# Designing a minibinder against a bacterial DUF2326 protein

The target is a bacterial DUF2326 domain-containing protein, or possibly one domain of it.

Target sequence: MLLAISIKSINFRDSSTKNFQKNLVNRRGDMLMEAVTLHRRFPYAVLGAFFFFDKDAELDGTSKRKSTFINAHARLRLFTGRADPAGRDEQFERFYILLLDAEAAMPVRAFEVGNPGTQIDLAVIFDDLLNLTAERNPDFYEFDSGELRNVR

Starting binder sequence: DVFVIERPDDDGDKLILPKLSLDVDNDDESYRISFESEINDDGKLLVSLVIRDRATGAVTRATMTFAQ

Predicted structure:
């Protein structure tokens, strides 16, 4: 296994989303189990995580409480940034939050977990994942000119 | 849901993926999220994340390229 991408989403448009905090905890638990299971079997695998929210997750803050988007960054930050194969199994190498807004000129906005103020292009995200995959497998692969290539 | 890219067993020189579209299970019915793969005319493996808004039909696509 070279690269795995785990994807989860939470529905904000359903009236049942009044339990959003519980749903966030449940989705986080599912992703952590995936990370532990995969890293124990494949310590050199690169695990990327994508967490999808509707744009309303950015807009539900009050004067007394940060938005769901900001809280998700804080709560998920502990589970990303695995620097090397000896790192914590429950951590992903990269973790992203994607905001979905069907009515916007840019309907998908992506953010690295821990950096809610800095939007990043999906192309840059994938370049980073492929580059890390090459770094973890230097006898077989390199990342060059936007491509993962055999070193031969 | 987990999308996985692997090396072939003993040969190791080529990446294995079917030329298929794989739907990602998600809770938000407003969007369809999928992975699509193909081999292009240059023999390179292309793997795309595709996000389709079901109400507007708008498509966002990001592609990874694997030279074999």

Every structure and every effect on binding described here is a computer prediction, not a measurement.

## The hydrophobic face and the paired strands

The first step, L15M+L49I+F66Y+A67T, is expected to hurt badly. In the starting binder, Leu49 rests on target Phe50 and Phe126, Phe66 on target Leu130 and Leu148, and Leu15 on target Tyr141, while Ala67 pairs its backbone with target Leu148. The variant cannot be placed reliably. A hydroxyl at 66 or a reshaped side chain at 49 may fit these greasy sites poorly, but neither is tested alone. The start remains the running best.

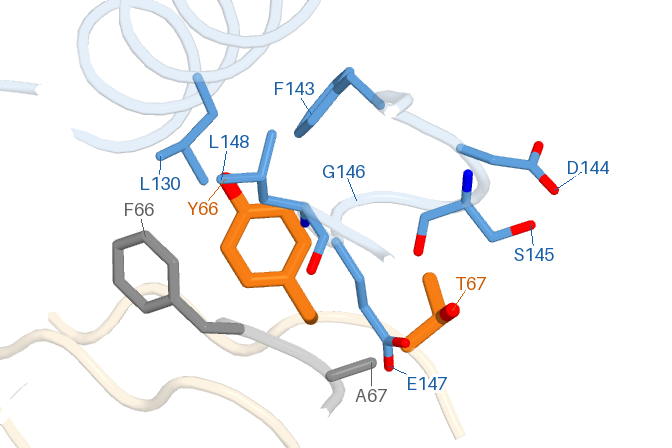
F66Y+A67T overlaid on the earlier pose near target Leu130, Glu147 and Leu148, with old side chains gray, new ones orange and target residues blue. In every panel, a dashed line is a polar contact in that particular model; some don't hold up in repeat predictions, and the text doesn't count them.

With D13H+M64I, binding is less likely by the model, so both are dropped. Binder position 13 only grazes target Asn150 and Arg152 either way. Binder Met64 lies against target Phe126 and Leu130, whereas Ile64 meets target Leu122, Ala123 and Phe126 in a shifted pose, and binder Leu49 loses target Phe126. Isoleucine branches close to the backbone and may lack the reach of a flexible methionine.

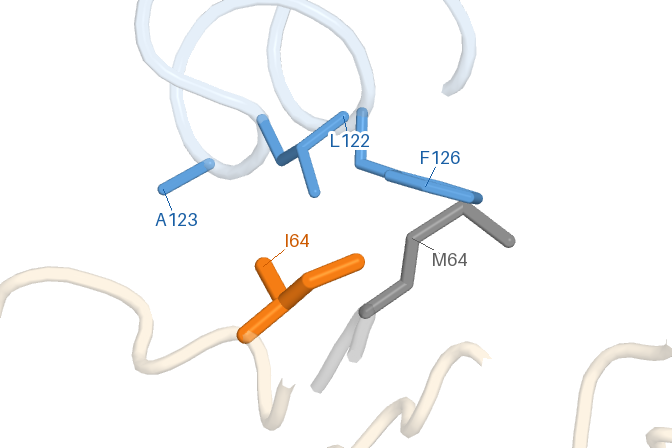
M64I beside target Leu122, Ala123 and Phe126, with the old binder overlaid on the new pose.

F3L+V24L is expected to help and becomes the running best. Binder Leu3 keeps the backbone hydrogen bond to target Ile5 and adds packing against it, while position 24 gives up target Ile7 for a light touch on target Ser9. Elsewhere, binder Ile33 gains target Ile7 and binder Met64 gains target Ile5. A closer fit along this hydrophobic target strand plausibly outweighs the contacts lost with target Glu34, Tyr141 and Arg149.

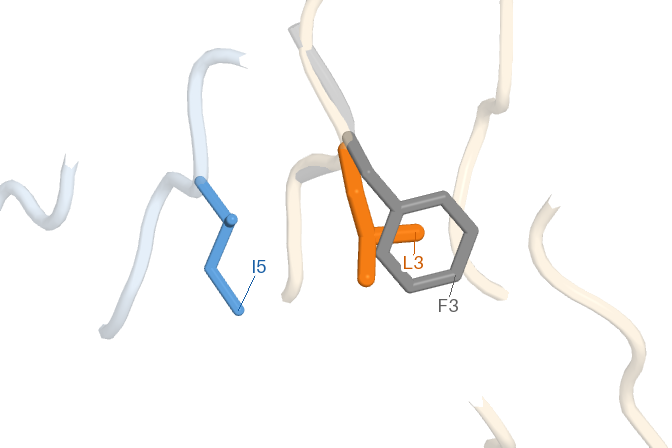
F3L next to target Ile5.

Next comes L3F+L15I+A62V+Q68L, which the model finds far less likely to bind, so it is discarded. Binder Ala62 sits against target Leu122 and Phe126, but Val62 hardly reaches Leu122. The pose shifts, and binder Leu49 and Ile33 lose target Phe50 and Ile7, respectively. The restored Phe3 still packs against target Ile5, and binder positions 15 and 68 make little contact. Valine's branching at 62 is therefore a reasonable suspect, though unproven.

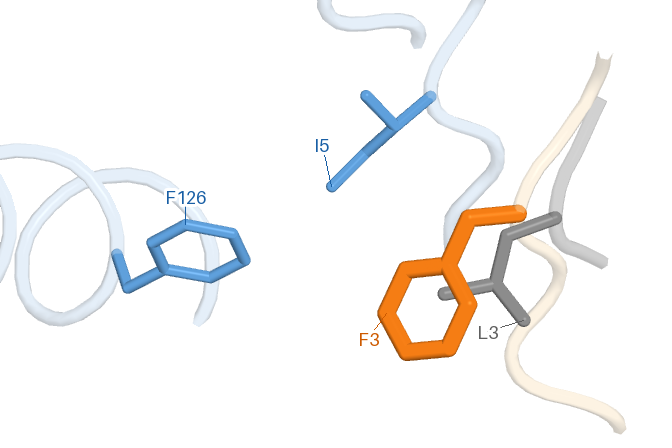
L3F with target Ile5 and Phe126.

I33V+M64R is expected to hurt severely and is not kept. The running best has Ile33 on target Ile7 and Phe52, and Met64 among target Ile5, Phe126 and Leu130. The variant has no dependable pose to compare. Valine offers less surface to pack, and arginine brings a charge that is costly to strip of water, so either could spoil this nonpolar face.

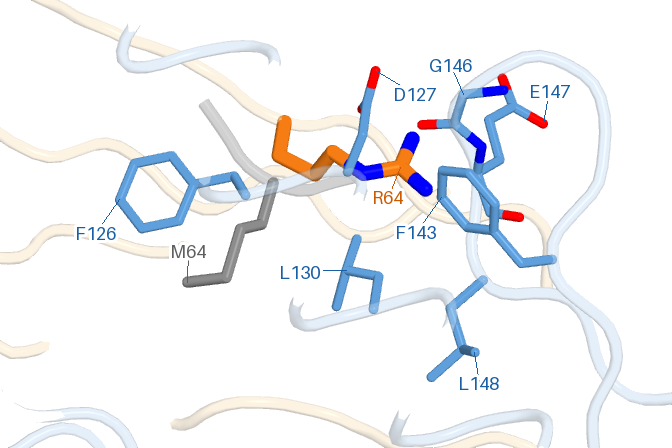
M64R overlaid on the earlier pose near target Phe126, Asp127, Leu130 and Leu148.

## Around target Leu100 and Tyr141

The model makes G12M+L15D+D27P+Y31F less likely to bind, and the running best stands. Binder Tyr31 packs against target Leu100 and hydrogen-bonds to its backbone, while the other three positions have little or no contact. The variant docks differently, with Phe31 pairing its backbone with target Leu148 and Pro27 brushing target Asn150 and Arg152. Such a rearrangement says little about how phenylalanine suits the original site.

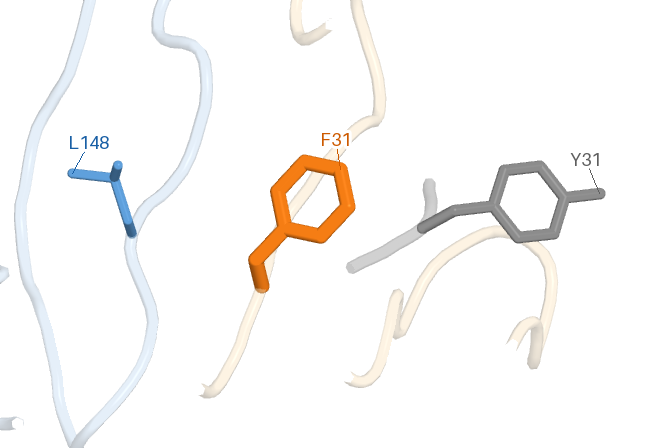
Y31F and target Leu148, with the old binder overlaid on the new pose.

E6D+P8I+D25E+Y31F is more likely to bind by the model, and all four substitutions are carried forward. Binder Phe31 loses the tyrosine's hydrogen bond but now lies against target Asp101, Ala102 and Pro107 as well as Leu100. Binder Asp6 forms hydrogen bonds to the backbone of target Met1 and Leu2, which Glu6 only skimmed. Binder Ile8 settles on target Tyr141 as binder Arg7 loses its packing there, and Glu25 makes no lasting contact. The gain may be shared among these sites. Y31F appears in both this step and the previous one, so failure in one combination does not rule a substitution out.

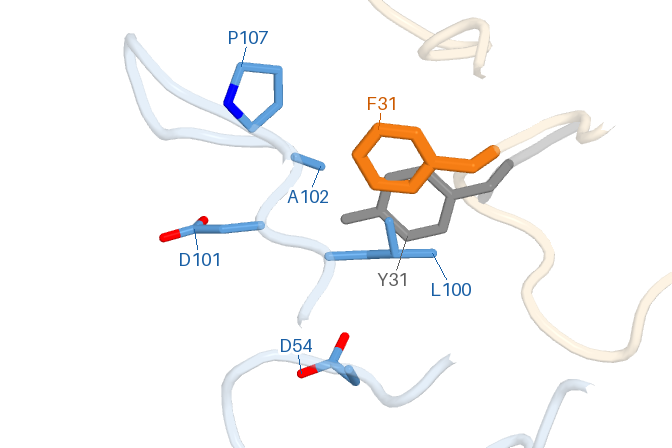
Y31F among target Asp54, Leu100, Asp101, Ala102 and Pro107.

R7P+A62R+F66V is expected to hurt and is set aside. Binder Val66 keeps target Leu148 but loses target Leu130, which the larger phenylalanine reaches. Binder Arg62 retains alanine's partners, target Leu122 and Phe126. Binder Pro7 gains packing on target Leu2 and Tyr141, yet binder Ile5 and Asp6 lose their backbone bonds to target Leu2. Proline restricts the backbone and has no amide hydrogen, so it may disturb the neighbouring strand pairing.

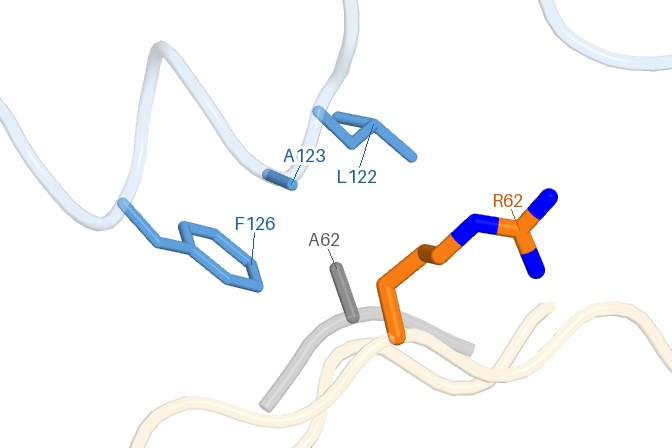
A62R beside target Leu122, Ala123 and Phe126.

Predicted binding is essentially unchanged by I16N+Q68P, which is not adopted. Neither isoleucine nor asparagine at binder position 16 holds a contact here, and the binder's terminal residue only brushes target Asn150 as proline, much as it does as glutamine. Binder Asp6 loses its backbone bond to target Leu2 at no evident cost, suggesting that this bond is dispensable.

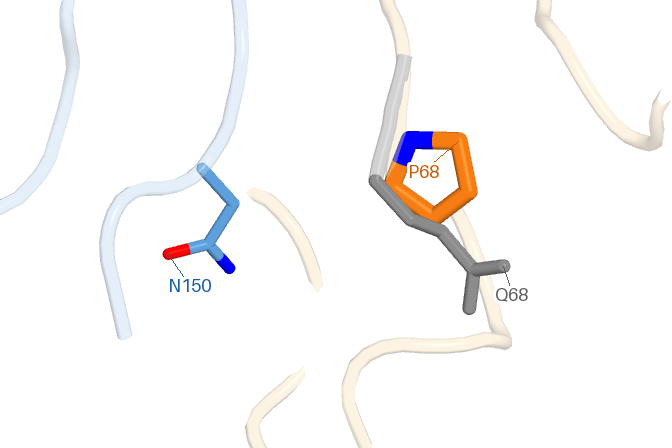
Q68P near target Asn150.

The double reversion I8P+F31Y is less likely to bind by the model, so Ile8 and Phe31 stay. Binder Pro8 lets go of target Tyr141. Binder Tyr31 hydrogen-bonds to target Asp54 and the Leu100 backbone, but gives up packing on target Asp101, Ala102 and Pro107. A hydroxyl must shed water to make such bonds, and they may not repay the lost packing.

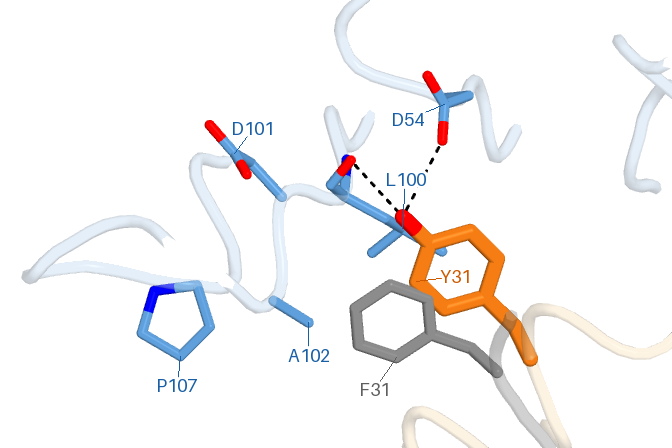
F31Y with target Asp54, Leu100, Asp101, Ala102 and Pro107.

V4S+I8P+E29Q+R54A is expected to make little difference, and the running best is retained. Binder Glu29 has no stable partner, whereas Gln29 hydrogen-bonds to target Asp54 and the backbone of target Leu100 and Ala102. An amide can donate hydrogen bonds where a carboxylate cannot. Against that, binder Pro8 only grazes target Tyr141, and binder Phe31 loses target Asp101 and Pro107, so gains and losses may cancel. Binder Ser4 keeps target Met1, and binder position 54 stays out of contact.

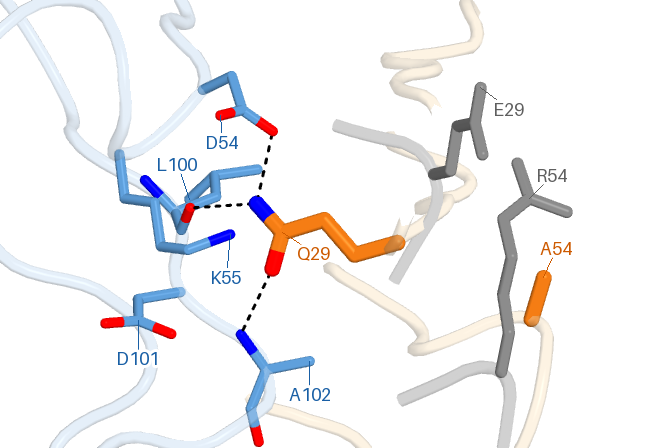
E29Q+R54A near target Asp54, Leu100 and Ala102, with the old binder overlaid on the new pose.

## Target Phe52, Phe126 and the surrounding rim

A large drop in predicted binding follows I33V+A62M, and the pair is rejected. Binder Val33 still touches target Phe52, and Met62 adds target Ala123 to Leu122 and Phe126, so the local contacts do not explain the drop. Farther off, binder Leu3 loses its packing on target Ile5 and binder Phe31 loses target Pro107, hinting that the whole sheet sits less well.

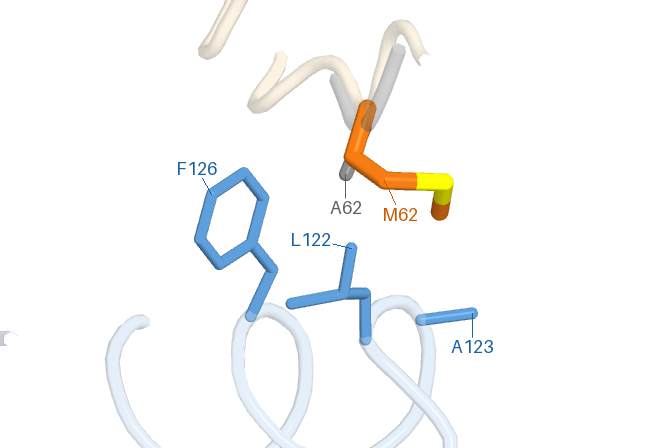
A62M against target Leu122, Ala123 and Phe126.

V4P+I33R is far less likely to bind by the model and goes no further. Binder Pro4 nearly loses valine's contact with target Met1. On either side of it, Leu3 stops packing on target Ile5 and binder Ile5 loses its backbone bond to target Leu2. Binder Arg33 keeps target Phe52 and adds a hydrogen bond to target Ser9, but puts a charge on a hydrophobic patch. Both a distorted strand and a poorly solvated charge are plausible causes.

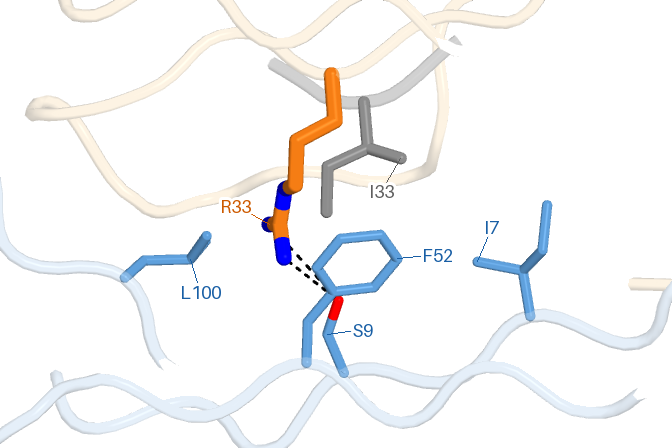
I33R among target Ile7, Ser9, Phe52 and Leu100.

L49V+A62S is expected to hurt greatly, leaving the running best as it is. Binder Leu49 and Ala62 together cover target Phe50, Leu122 and Phe126, and the model finds no convincing placement once they are replaced. Valine shortens the side chain at 49, while serine adds a hydroxyl at 62. As in the first step, a beta-branched residue at 49 accompanies the loss of a reliable pose, which suggests that leucine's shape matters.

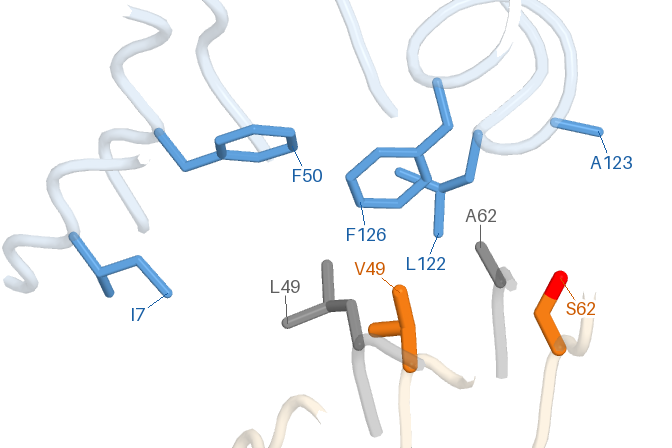
L49V+A62S overlaid on the earlier pose near target Phe50, Leu122 and Phe126.

Restoring three starting residues with L3F+D6E+F31Y makes binding much less likely by the model, and none is kept. In the running best, Leu3 holds target Ile5, Asp6 bonds to target Met1 and Leu2, and Phe31 covers the patch around target Leu100. The variant yields no trustworthy pose. Weakening several sites at once may be responsible, but the starting binder docks with all three residues, so the size of the loss is unexplained.

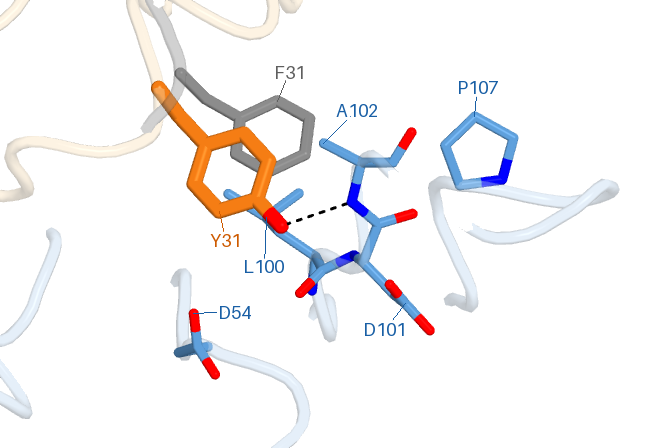
F31Y shown with target Asp54, Leu100, Ala102 and Pro107.

I8P+L24V+E29Q+D41E is expected neither to help nor to hurt, and is not taken up. Binder Gln29 again bonds to target Asp54 and the backbone of target Leu100 and Ala102, while binder Pro8 loses target Tyr141 and Phe31 loses target Pro107. Binder Leu24, which rests on target Ile7 in the running best, gives way to a valine on target Leu100. Binder position 41 has no regular partner. Once more, contacts seem to be traded without net gain.

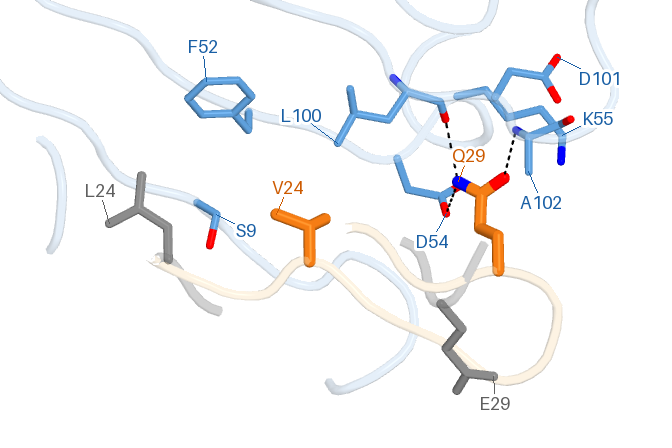
E29Q+L24V near target Asp54, Leu100 and Ala102, with the old binder overlaid on the new pose.

With L22E+N26T+A62E, the model finds binding more likely, and this becomes the running best. Binder Glu62 adds target Ala123 to alanine's contacts with Leu122 and Phe126. Its methylene groups may lie on the helix while its carboxylate stays in water, although Met62 reaches the same residues in a much poorer variant. Binder Glu22 makes no persistent contact, and Thr26 only skims target Ser9 and Leu100. Elsewhere, binder Asp1 gains packing on target Ile7 and Arg7 on target Leu2 and Phe140, while Ile8 loses target Tyr141. No single substitution can take the credit.

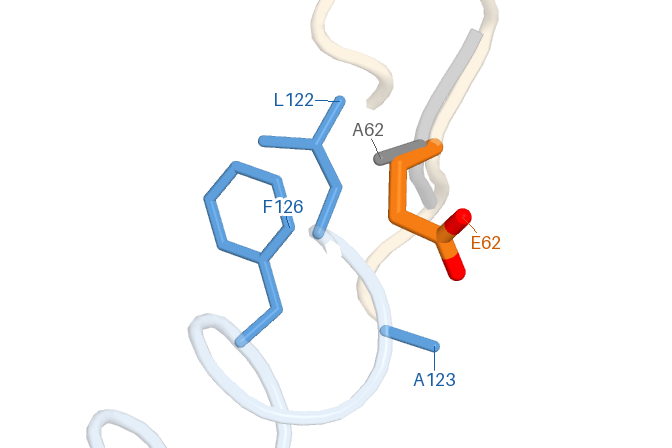
A62E beside target Leu122, Ala123 and Phe126.

L20A+Q68P is expected to hurt and is left out. Binder Ala20 gains a contact with target Ile7 that leucine lacks, and Pro68 remains marginal near target Asn150. However, binder Asp1 loses its packing on target Ile7, and binder Arg7 loses target Phe140 and its hydrogen bond to target Tyr141. Since Q68P belongs to a neutral pair in an earlier step, an indirect effect of shrinking Leu20 is a plausible cause.

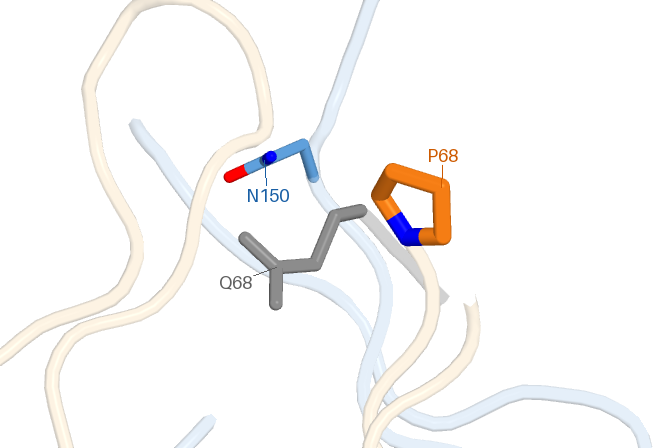
Q68P alongside target Asn150.

## The whole interface

The best design overall combines F3L+V24L, E6D+P8I+D25E+Y31F and L22E+N26T+A62E. By the model it is far more likely to bind than the start, and its interface is predicted with confidence.

Final binder sequence: DVLVIDRIDDDGDKLILPKLSEDLETDDESFRISFESEINDDGKLLVSLVIRDRATGAVTRETMTFAQ

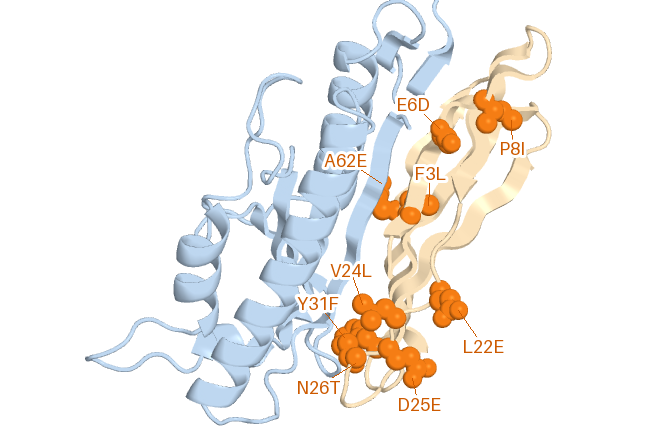
The final complex, with the target pale blue, the binder pale orange and side chains that differ from the start as orange spheres.

The predictions favor a binder that pairs with target strands at both ends of its chain. Binder Asp1, Leu3 and Ile5 make backbone bonds to target Ile7, Ile5, Leu3 and Leu2, while binder Thr65 and Ala67 pair with target Leu148. Between these anchors, the preference is for well-fitted hydrophobic side chains: Ile33 and Ile51 on target Phe52, Phe35 on target Ile5 and Ile7, Leu49 on target Phe50 and Phe126, a flexible Met64 on target Ile5, Phe126 and Leu130, and a large Phe66 on target Leu130 and Leu148.

Around that core, the favored binder has leucine at 3, a ring without a hydroxyl at 31, Arg7 against target Phe140 and Tyr141, and salt bridges from Lys44 to target Glu147 and from Asp28 to target Arg13. Binder position 62 accommodates alanine or glutamate, whereas valine, serine, methionine and arginine appear there only in poorer variants.

Because the substitutions come in groups, the cautions are inferences. The predictions disfavor proline at binder positions 4 and 7 along the paired strand, arginine at 33 or 64, and shorter or beta-branched replacements in the core. They also give little reason to add hydrogen bonds at the rim when packing is lost in exchange.